# Fitting a nanobody to the surface of ZapC

A surface that mixes hydrocarbon, exposed backbone and charge poses a problem of exchange: a binder must displace water while offering new partners to the polar groups it covers. Here that surface is formed by helices, strands and loops of the cell division protein ZapC from Aliidiomarina, and the binder is a nanobody. All structures and binding outcomes are computed predictions, and none has been measured.

Target sequence: MRAITPWFWQFDKEHGQLELHMGEVHFAIAYKRRLLQQNLPSKRAFSISDARVYQETADYLEEYSTLNVNEQLLAAIHVAAVSAFAKPAMPQSWYFKFGDIESWPPEYRACCLDSGLQLGEFLIIEQDDRSSLCLLLDEKMELSPAKELRRFDIIKVLNDRLLESNNHPFPKASDIHSLA

Starting nanobody: QVQLVESGGGSVQAGGSLRLSCAASGNLLFFLTWGWFRQAPGKEREGVAALNAMYGDTYYADSVKGRFTVSLDNAKNTVYLQMNSLKPEDTALYYCAASRRYEPLQRYLGSSNKYWGQGTQVTVSA

The predicted pose of the binder on its target:
Amino acid sequence: MRAITPWFWQFDKEHGQLELHMGEVHFAIAYKRRLLQQNLPSKRAFSISDARVYQETADYLEEYSTLNVNEQLLAAIHVAAVSAFAKPAMPQSWYFKFGDIESWPPEYRACCLDSGLQLGEFLIIEQDDRSSLCLLLDEKMELSPAKELRRFDIIKVLNDRLLESNNHPFPKASDIHSLA
Amino acid sequence: QVQLVESGGGSVQAGGSLRLSCAASGNLLFFLTWGWFRQAPGKEREGVAALNAMYGDTYYADSVKGRFTVSLDNAKNTVYLQMNSLKPEDTALYYCAASRRYEPLQRYLGSSNKYWGQGTQVTVSA
């Protein structure tokens, strides 16, 4: 006998809203419908794959972010939702200044982007050799006078825009020497 | 900061029942695994019951199977341990624990957890 009803994702067609259901409560995932894949099932189990994405993300943010525990967990749920349901995005790199990092180390999921108006801290959700899908960790970030991101919004950028995060800085030459 | 607070302990005669509660602080807690542990005087802490929040699966130590039931109320961020047919051997300080990791529940009863309660005393007299 199960202690509670299993978790599941549900797409509320009436409100155009993705939801995570946890027993008799649910949580709304505030991504616009156009960001989500066309063939959303009305209901889908919260899978082992979703759980893995969630726990790996929460563990990383505990170590390498300034988010509190609730924000870490909310971020991890949003990453699981994006990984499961978001459709491919096109890069929108024109908002951001060029960085100077030639080869991004894949274990560093934290990064910064510089809009020229503001530096923002992001989490890399997905990455290939050319581009990264990034999720904003700050409460908000101004990209231009007409464009603002809010916490957990996603944006895809070419990798030549990525900057080192303040929360997970690359090791310095002196630090490498002192590591046994 | 997350805090786990146990309540519901007390004294009861053998054959009686108690219900322990463990409330988590904070508005939203997506812990994947919850557990109850106990420590009798002079003994090592042992796992009693575990629950997977995502799937509703439960696991119990052999010594408590059929007598104890673990459950979770997500709306209240509270896990419960219903203890029936209590025996003097059940006398212990009972702790709840929570984990952000998914683990097989048998293995979880031996794992190191980051979020622990302070404990609530259960005393069962003959």

Numbering is sequential along each chain and follows no antibody scheme. Replacements are always in the nanobody, chiefly in its binding loops, CDR1 to CDR3. Each variant is compared with its parent, the best design up to that point.

## 1. Leu29Ala/Tyr55Asp/Gly56Trp

Leu29 in CDR1 grazes target Asn70 and Leu73. In CDR2, Tyr55 rests on target Ile48 and hydrogen-bonds to Arg2 and the backbone of Phe46 through Ile48, while Gly56 pairs its backbone with target Ala3.

The variant ranks worse and has no reliable pose. A charge beside Ile48 or a bulky ring in place of glycine could be responsible.

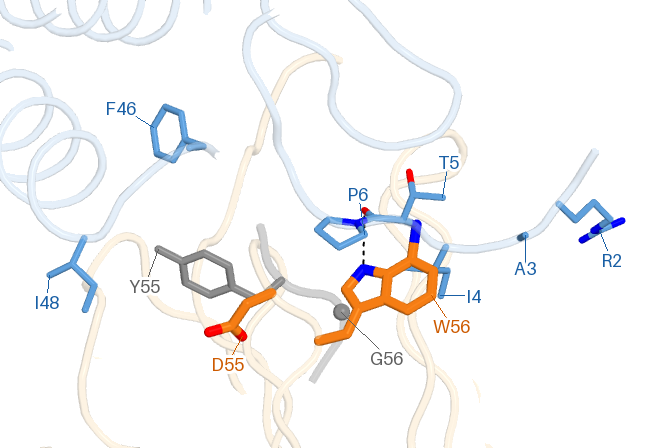
Tyr55Asp and Gly56Trp near target Ala3, Phe46 and Ile48, with old side chains gray, new ones orange and target residues blue. Each close-up shows one of several predicted models, with close polar atoms joined by dashes; the text counts only contacts that most of the models share.

## 2. Gly56Ala

A methyl group is added where Gly56 hydrogen-bonds to the backbone of target Ala3.

The ranking is about the same, and the parent stays. The pose is uncertain, so the fate of that bond is unknown.

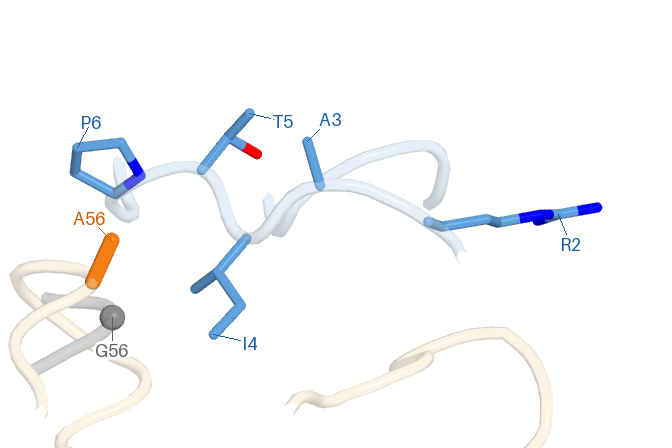
Gly56Ala beside target Arg2 through Pro6.

## 3. Phe30Leu/Gly56Asn/Arg100Ala

Phe30 lies against target Met22, Leu73 and Ile77, its backbone bonded to Tyr54. Gly56 pairs with target Ala3, and Arg100 in CDR3 forms a salt bridge with target Glu62 and a hydrogen bond to Gln72.

This combination ranks worse, with no dependable placement. Giving up both an aromatic ring and an ion pair is a plausible cause.

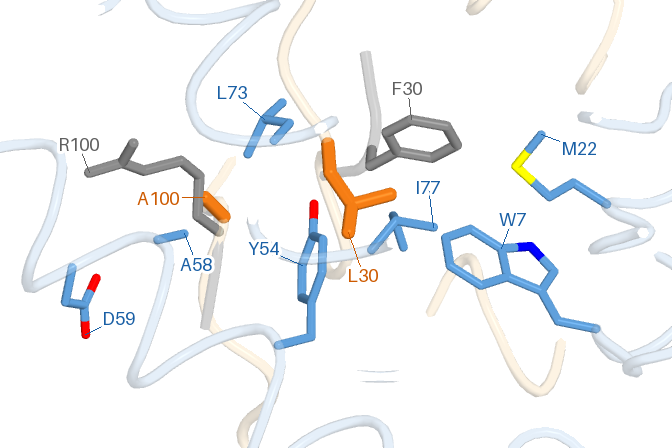
Phe30Leu and Arg100Ala, laid onto the parent's pose, near target Met22, Tyr54, Leu73 and Ile77.

## 4. Leu29Ile/Gly56Glu

Leu29 sits lightly against target Asn70 and Leu73, and Gly56 meets the backbone of Ala3.

The pair ranks worse, and its geometry is unresolved. Glutamate is the larger chemical change, but the branching of isoleucine may also matter.

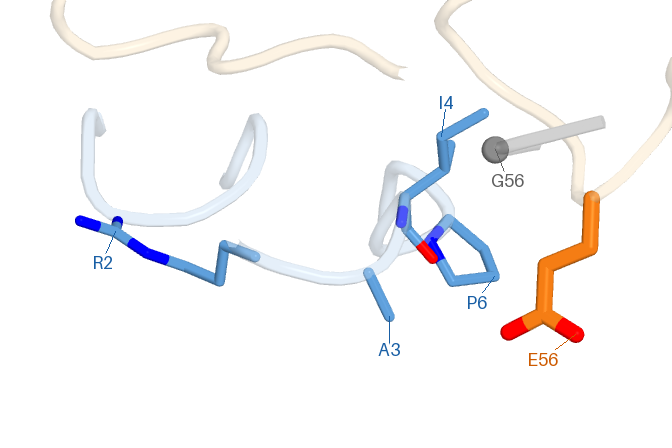
Gly56Glu near target Arg2, Ala3, Ile4 and Pro6.

## 5. Phe31Leu/Leu32Lys/Tyr102Met

Phe31 has no lasting contact with ZapC. Leu32 touches target Trp7 and Tyr54, while Tyr102 leans on target Ile48 and bonds through its backbone to Gln55.

The result ranks worse and yields no trustworthy complex. Lysine is one suspect, since burying its charge beside aromatic rings can be costly.

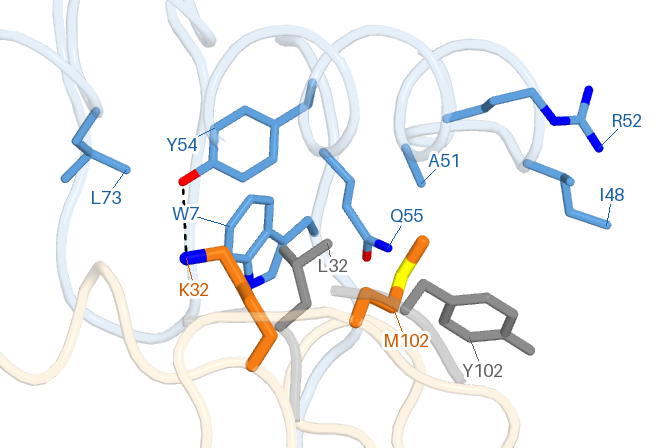
Leu32Lys and Tyr102Met among target Trp7, Ile48, Tyr54 and Gln55.

## 6. Phe30Asp/Arg100Glu/Tyr102Val

Phe30 covers the nonpolar patch around target Leu73, Arg100 pairs with target Glu62, and Tyr102 contacts target Ile48 and Gln55.

Together the replacements rank worse, leaving the pose undefined. In the parent's arrangement, one carboxylate would face hydrocarbon and the other a like charge, both probably unfavorable.

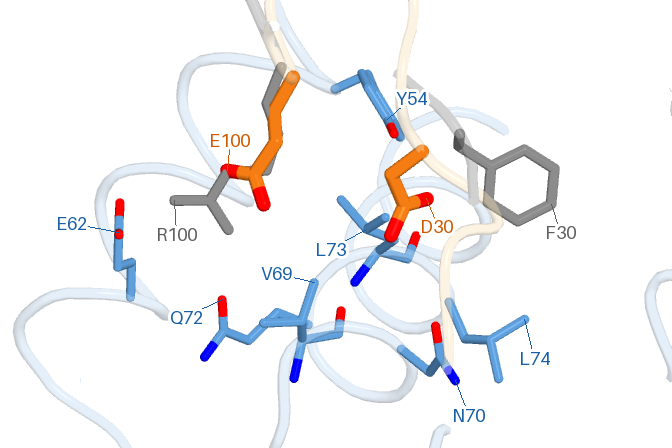
Phe30Asp and Arg100Glu, laid onto the parent's pose, near target Tyr54, Glu62 and Leu73.

## 7. Leu51His

Leu51 in CDR2 makes a nonpolar contact with target Ala3.

Histidine ranks worse, and no convincing pose emerges. Its rigid, polar ring may fit this spot less well than leucine does.

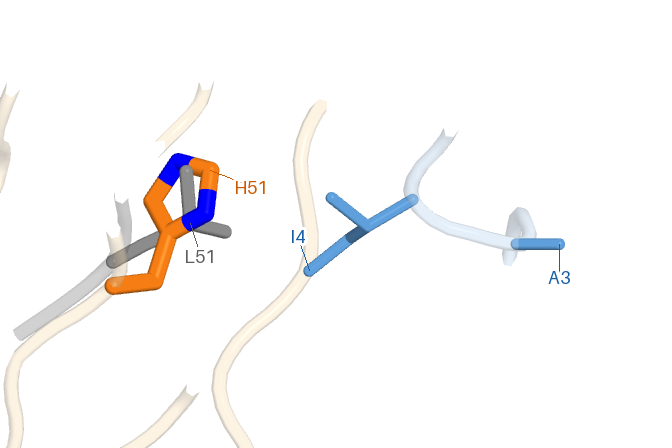
Leu51His beside target Ala3 and Ile4.

## 8. Ala53Tyr/Tyr55Phe/Tyr102Met

Ala53 bonds through its backbone to target Trp7. Tyr55 hydrogen-bonds to the target segment from Phe46 to Ile48, and Tyr102 touches target Ile48 and Gln55.

The variant ranks far better and becomes the parent.

Tyr53 keeps the backbone bond and adds packing against target Ile4 and Trp7. Phe55 gives up the tyrosine's hydrogen bonds and settles against target Ser47, Ile48 and Ala51, while Met102 retains the bond to Gln55. Nanobody Met54 also reaches target Tyr54, although Phe30 loses its bond to that residue and nanobody Lys114 its salt bridge with target Glu62. Closer nonpolar fit may outweigh the lost polar contacts, but no single replacement can be credited.

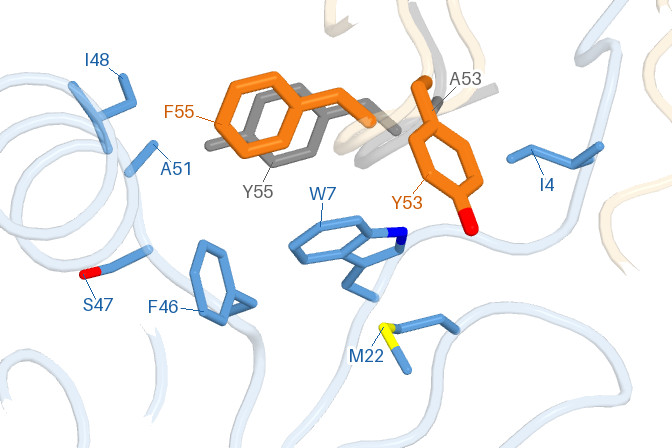
Tyr55Phe and Ala53Tyr with target Ile4, Trp7, Ser47, Ile48 and Ala51.

## 9. Arg101Gln

Arg101 lies along target Gln55 and forms a salt bridge with Asp59.

The neutral replacement ranks worse. Glutamine only brushes those residues, suggesting that the charge or reach of arginine is useful here.

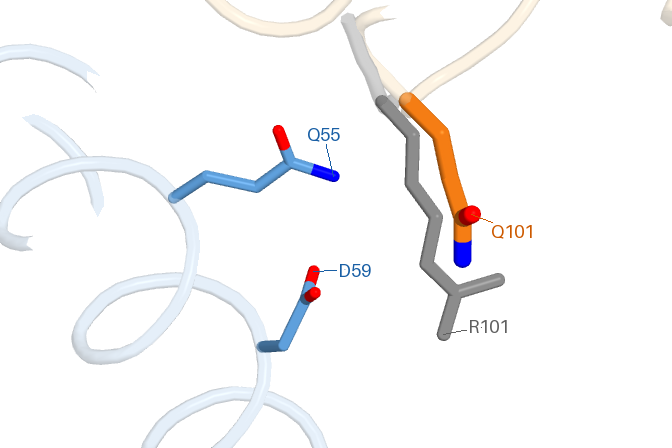
Arg101Gln opposite target Gln55 and Asp59.

## 10. Tyr53Trp/Phe55Met/Gly56Gln

Tyr53 contacts target Ile4 and Trp7, and Phe55 contacts Ser47, Ile48 and Ala51. Gly56 now only skims target Arg2 through Ile4.

This variant ranks far worse and cannot be placed reliably. Crowding at nanobody positions 53 and 56, or loss of the flat ring at 55, could disturb CDR2.

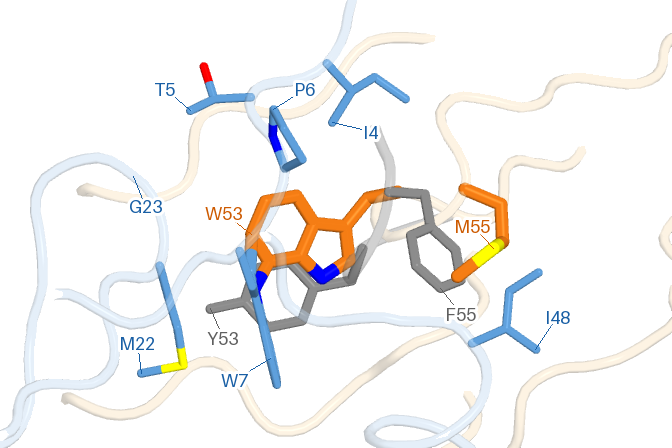
Tyr53Trp and Phe55Met near target Ile4, Trp7, Met22 and Ile48.

## 11. Tyr53Ala/Pro104Gln

Tyr53, which rests against target Ile4 and Trp7, returns to alanine. Pro104 in CDR3 has no persistent target contact.

The pair ranks far better and is carried forward.

Ala53 keeps the backbone bond to Trp7, and Gln104 makes no lasting contact. The gains appear in CDR1, where the backbones of Asn27 and Leu29 bond to target Asn70 and Leu28 meets target Val69. Removing the ring, or freeing CDR3 from proline, may let the nanobody seat differently. Either way, the tyrosine acquired in variant 8 is dispensable in this setting.

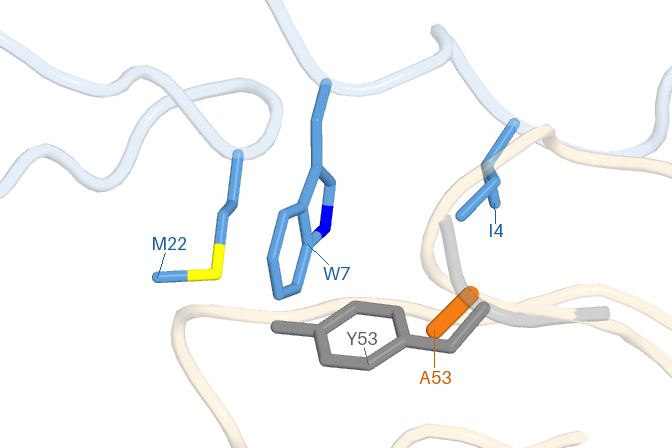
Tyr53Ala near target Ile4, Trp7 and Met22.

## 12. Arg101Lys

Arg101 still contacts target Gln55 and pairs with Asp59.

Lysine ranks about level, so arginine is retained. The new amine forms salt bridges with both Asp59 and Glu62. Taken with the glutamine result, this suggests that a long cationic side chain matters more than which one it is.

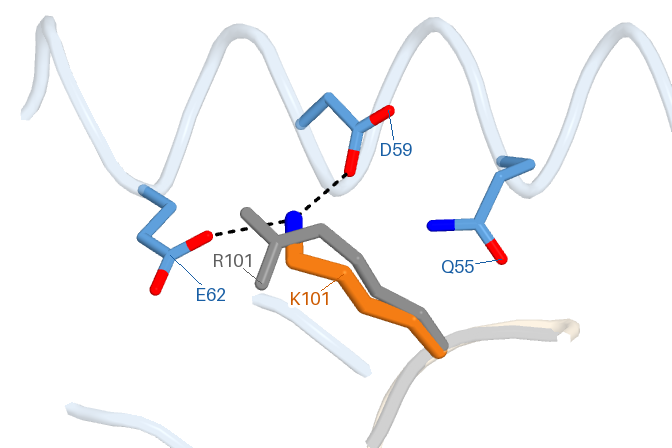
Arg101Lys with target Gln55, Asp59 and Glu62.

## 13. Asn27Gln/Phe55Arg/Arg101Leu

Asn27 bonds through its backbone to target Asn70, Phe55 lies against target Ile48 and Ala51, and Arg101 pairs with target Asp59.

The set ranks far worse, with no credible pose. Placing charge at a largely nonpolar contact while removing it from an ionic one probably mismatches both surfaces.

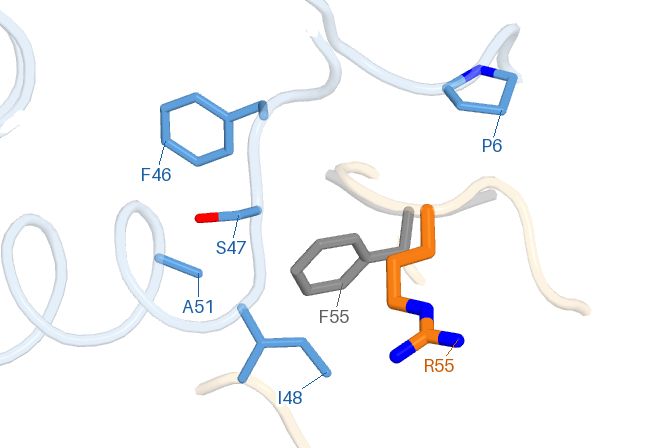
Phe55Arg near target Phe46, Ser47, Ile48 and Ala51.

## 14. Leu29Asn/Phe30Gly/Arg100Gly

Leu29 now fits against target Phe27, Asn70 and Leu74. Phe30 is surrounded by target Trp7, Met22, Phe27, Tyr54, Leu73 and Ile77, and Arg100 contacts target Val69 and pairs with Glu62.

The ranking is far worse, and the complex is poorly defined. The replacements strip away much nonpolar surface and a salt bridge, and the glycines may also loosen the loops.

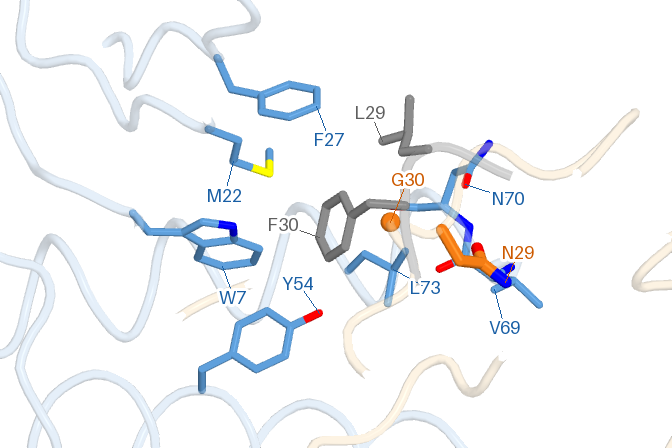
Leu29Asn and Phe30Gly, laid onto the parent's pose, among target Trp7, Phe27, Tyr54 and Leu73.

## 15. Leu32Val

Leu32 rests against the rings of target Trp7 and Tyr54.

Valine ranks better, and this variant becomes the parent.

The shorter side chain keeps both contacts. Elsewhere, Leu28 gains target Leu73, Phe55 gains target Phe46, and Leu51 moves from target Ala3 to Ile4, while nanobody Gly56 and Thr58 release Ala3. The smaller residue may let the neighboring loops settle more closely.

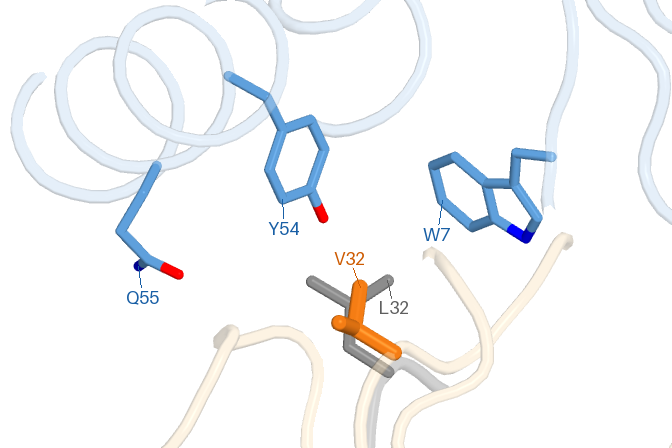
Leu32Val with target Trp7, Tyr54 and Gln55.

## 16. Leu29Glu/Asn52Tyr

Leu29 contacts target Phe27 and Leu74 and bonds through its backbone to Asn70. Asn52 makes no regular contact with ZapC.

This pair ranks far worse, and the pose shifts. Glu29 only grazes Phe27 and Asn70, and Tyr52 finds no steady partner. Nanobody Asn27 and Leu28 lose their hold on target Asn70, Val69 and Leu73, while Arg101 gains target Ala58 and Leu51 regains Ala3. A carboxylate beside hydrophobic residues probably unseats CDR1, though the tyrosine may contribute.

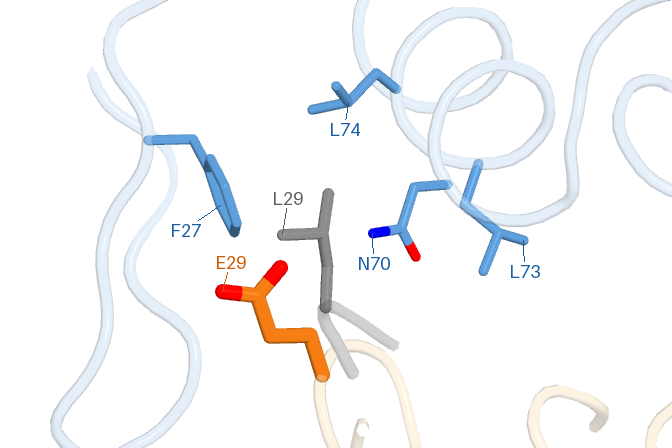
Leu29Glu near target Phe27, Asn70, Leu73 and Leu74.

## 17. Phe30Gln/Phe55Asn

Phe30 occupies the hydrophobic cluster that includes target Trp7, Phe27 and Leu73. Phe55 covers target Phe46, Ser47, Ile48 and Ala51.

With both rings exchanged for amides, the variant ranks far worse. Gln30 keeps only a faint contact with Leu73, and Asn55 skirts target Arg2 and Pro6. Nanobody Asn27 and Leu28 again lose contacts, although nanobody Asn74 gains a bond to the backbone of target Met22. Small polar groups seem unable to replace the lost aromatic surface.

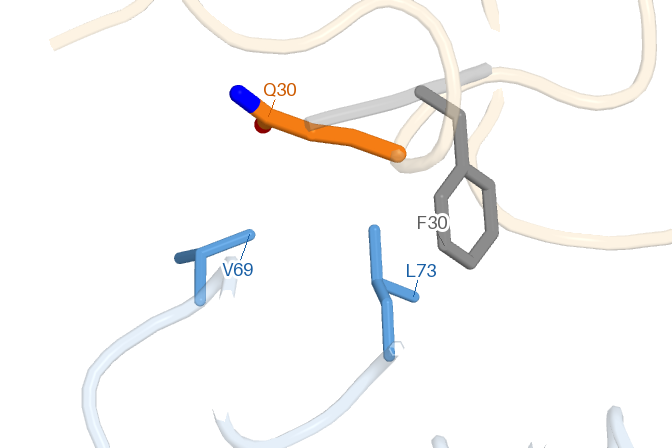
Phe30Gln, with the parent laid onto the new pose, near target Val69 and Leu73.

## The resulting design

The best design is variant 15, which differs from the start by Leu32Val/Tyr55Phe/Tyr102Met/Pro104Gln. It ranks far better than the starting nanobody, and its interface is predicted with confidence.

Final nanobody: QVQLVESGGGSVQAGGSLRLSCAASGNLLFFVTWGWFRQAPGKEREGVAALNAMFGDTYYADSVKGRFTVSLDNAKNTVYLQMNSLKPEDTALYYCAASRRMEQLQRYLGSSNKYWGQGTQVTVSA

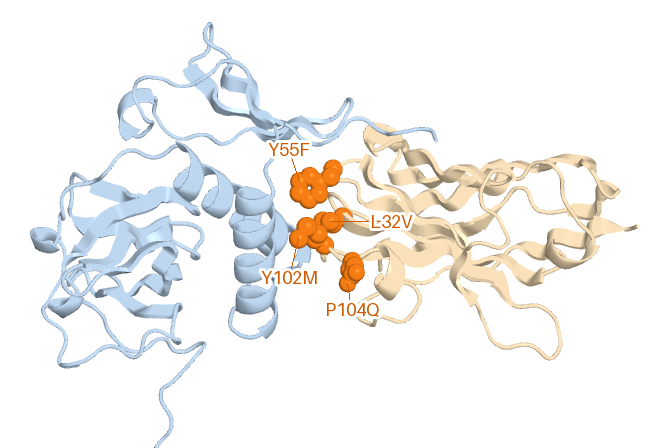
The final complex, with ZapC pale blue, the nanobody pale orange and side chains that differ from the start as orange spheres.

## What ZapC asks of a binder

The predictions favor a hydrophobic CDR1: Leu28 against target Val69 and Leu73, Leu29 against Phe27 and Leu74, Phe30 in the cluster lined by Trp7, Met22, Tyr54 and Ile77, and compact Val32 against Trp7 and Tyr54. In CDR2 they favor Leu51 beside target Ile4, Ala53 and Met54 bonded through their backbones to Trp7, and Phe55 over Phe46 through Ala51. In CDR3 they favor long cations at positions 100 and 101, facing target Glu62 and Asp59, with Met102 touching Ala51 and Gln55.

Designs are expected to fare worse with polar or charged residues at nanobody positions 29, 30, 32, 51 and 55, side chains larger than alanine at 56, or loss of positive charge at 100 or 101. The evidence is most direct at positions 32, 51 and 101, where single replacements changed the ranking. Elsewhere it rests largely on combined replacements and modelled contacts.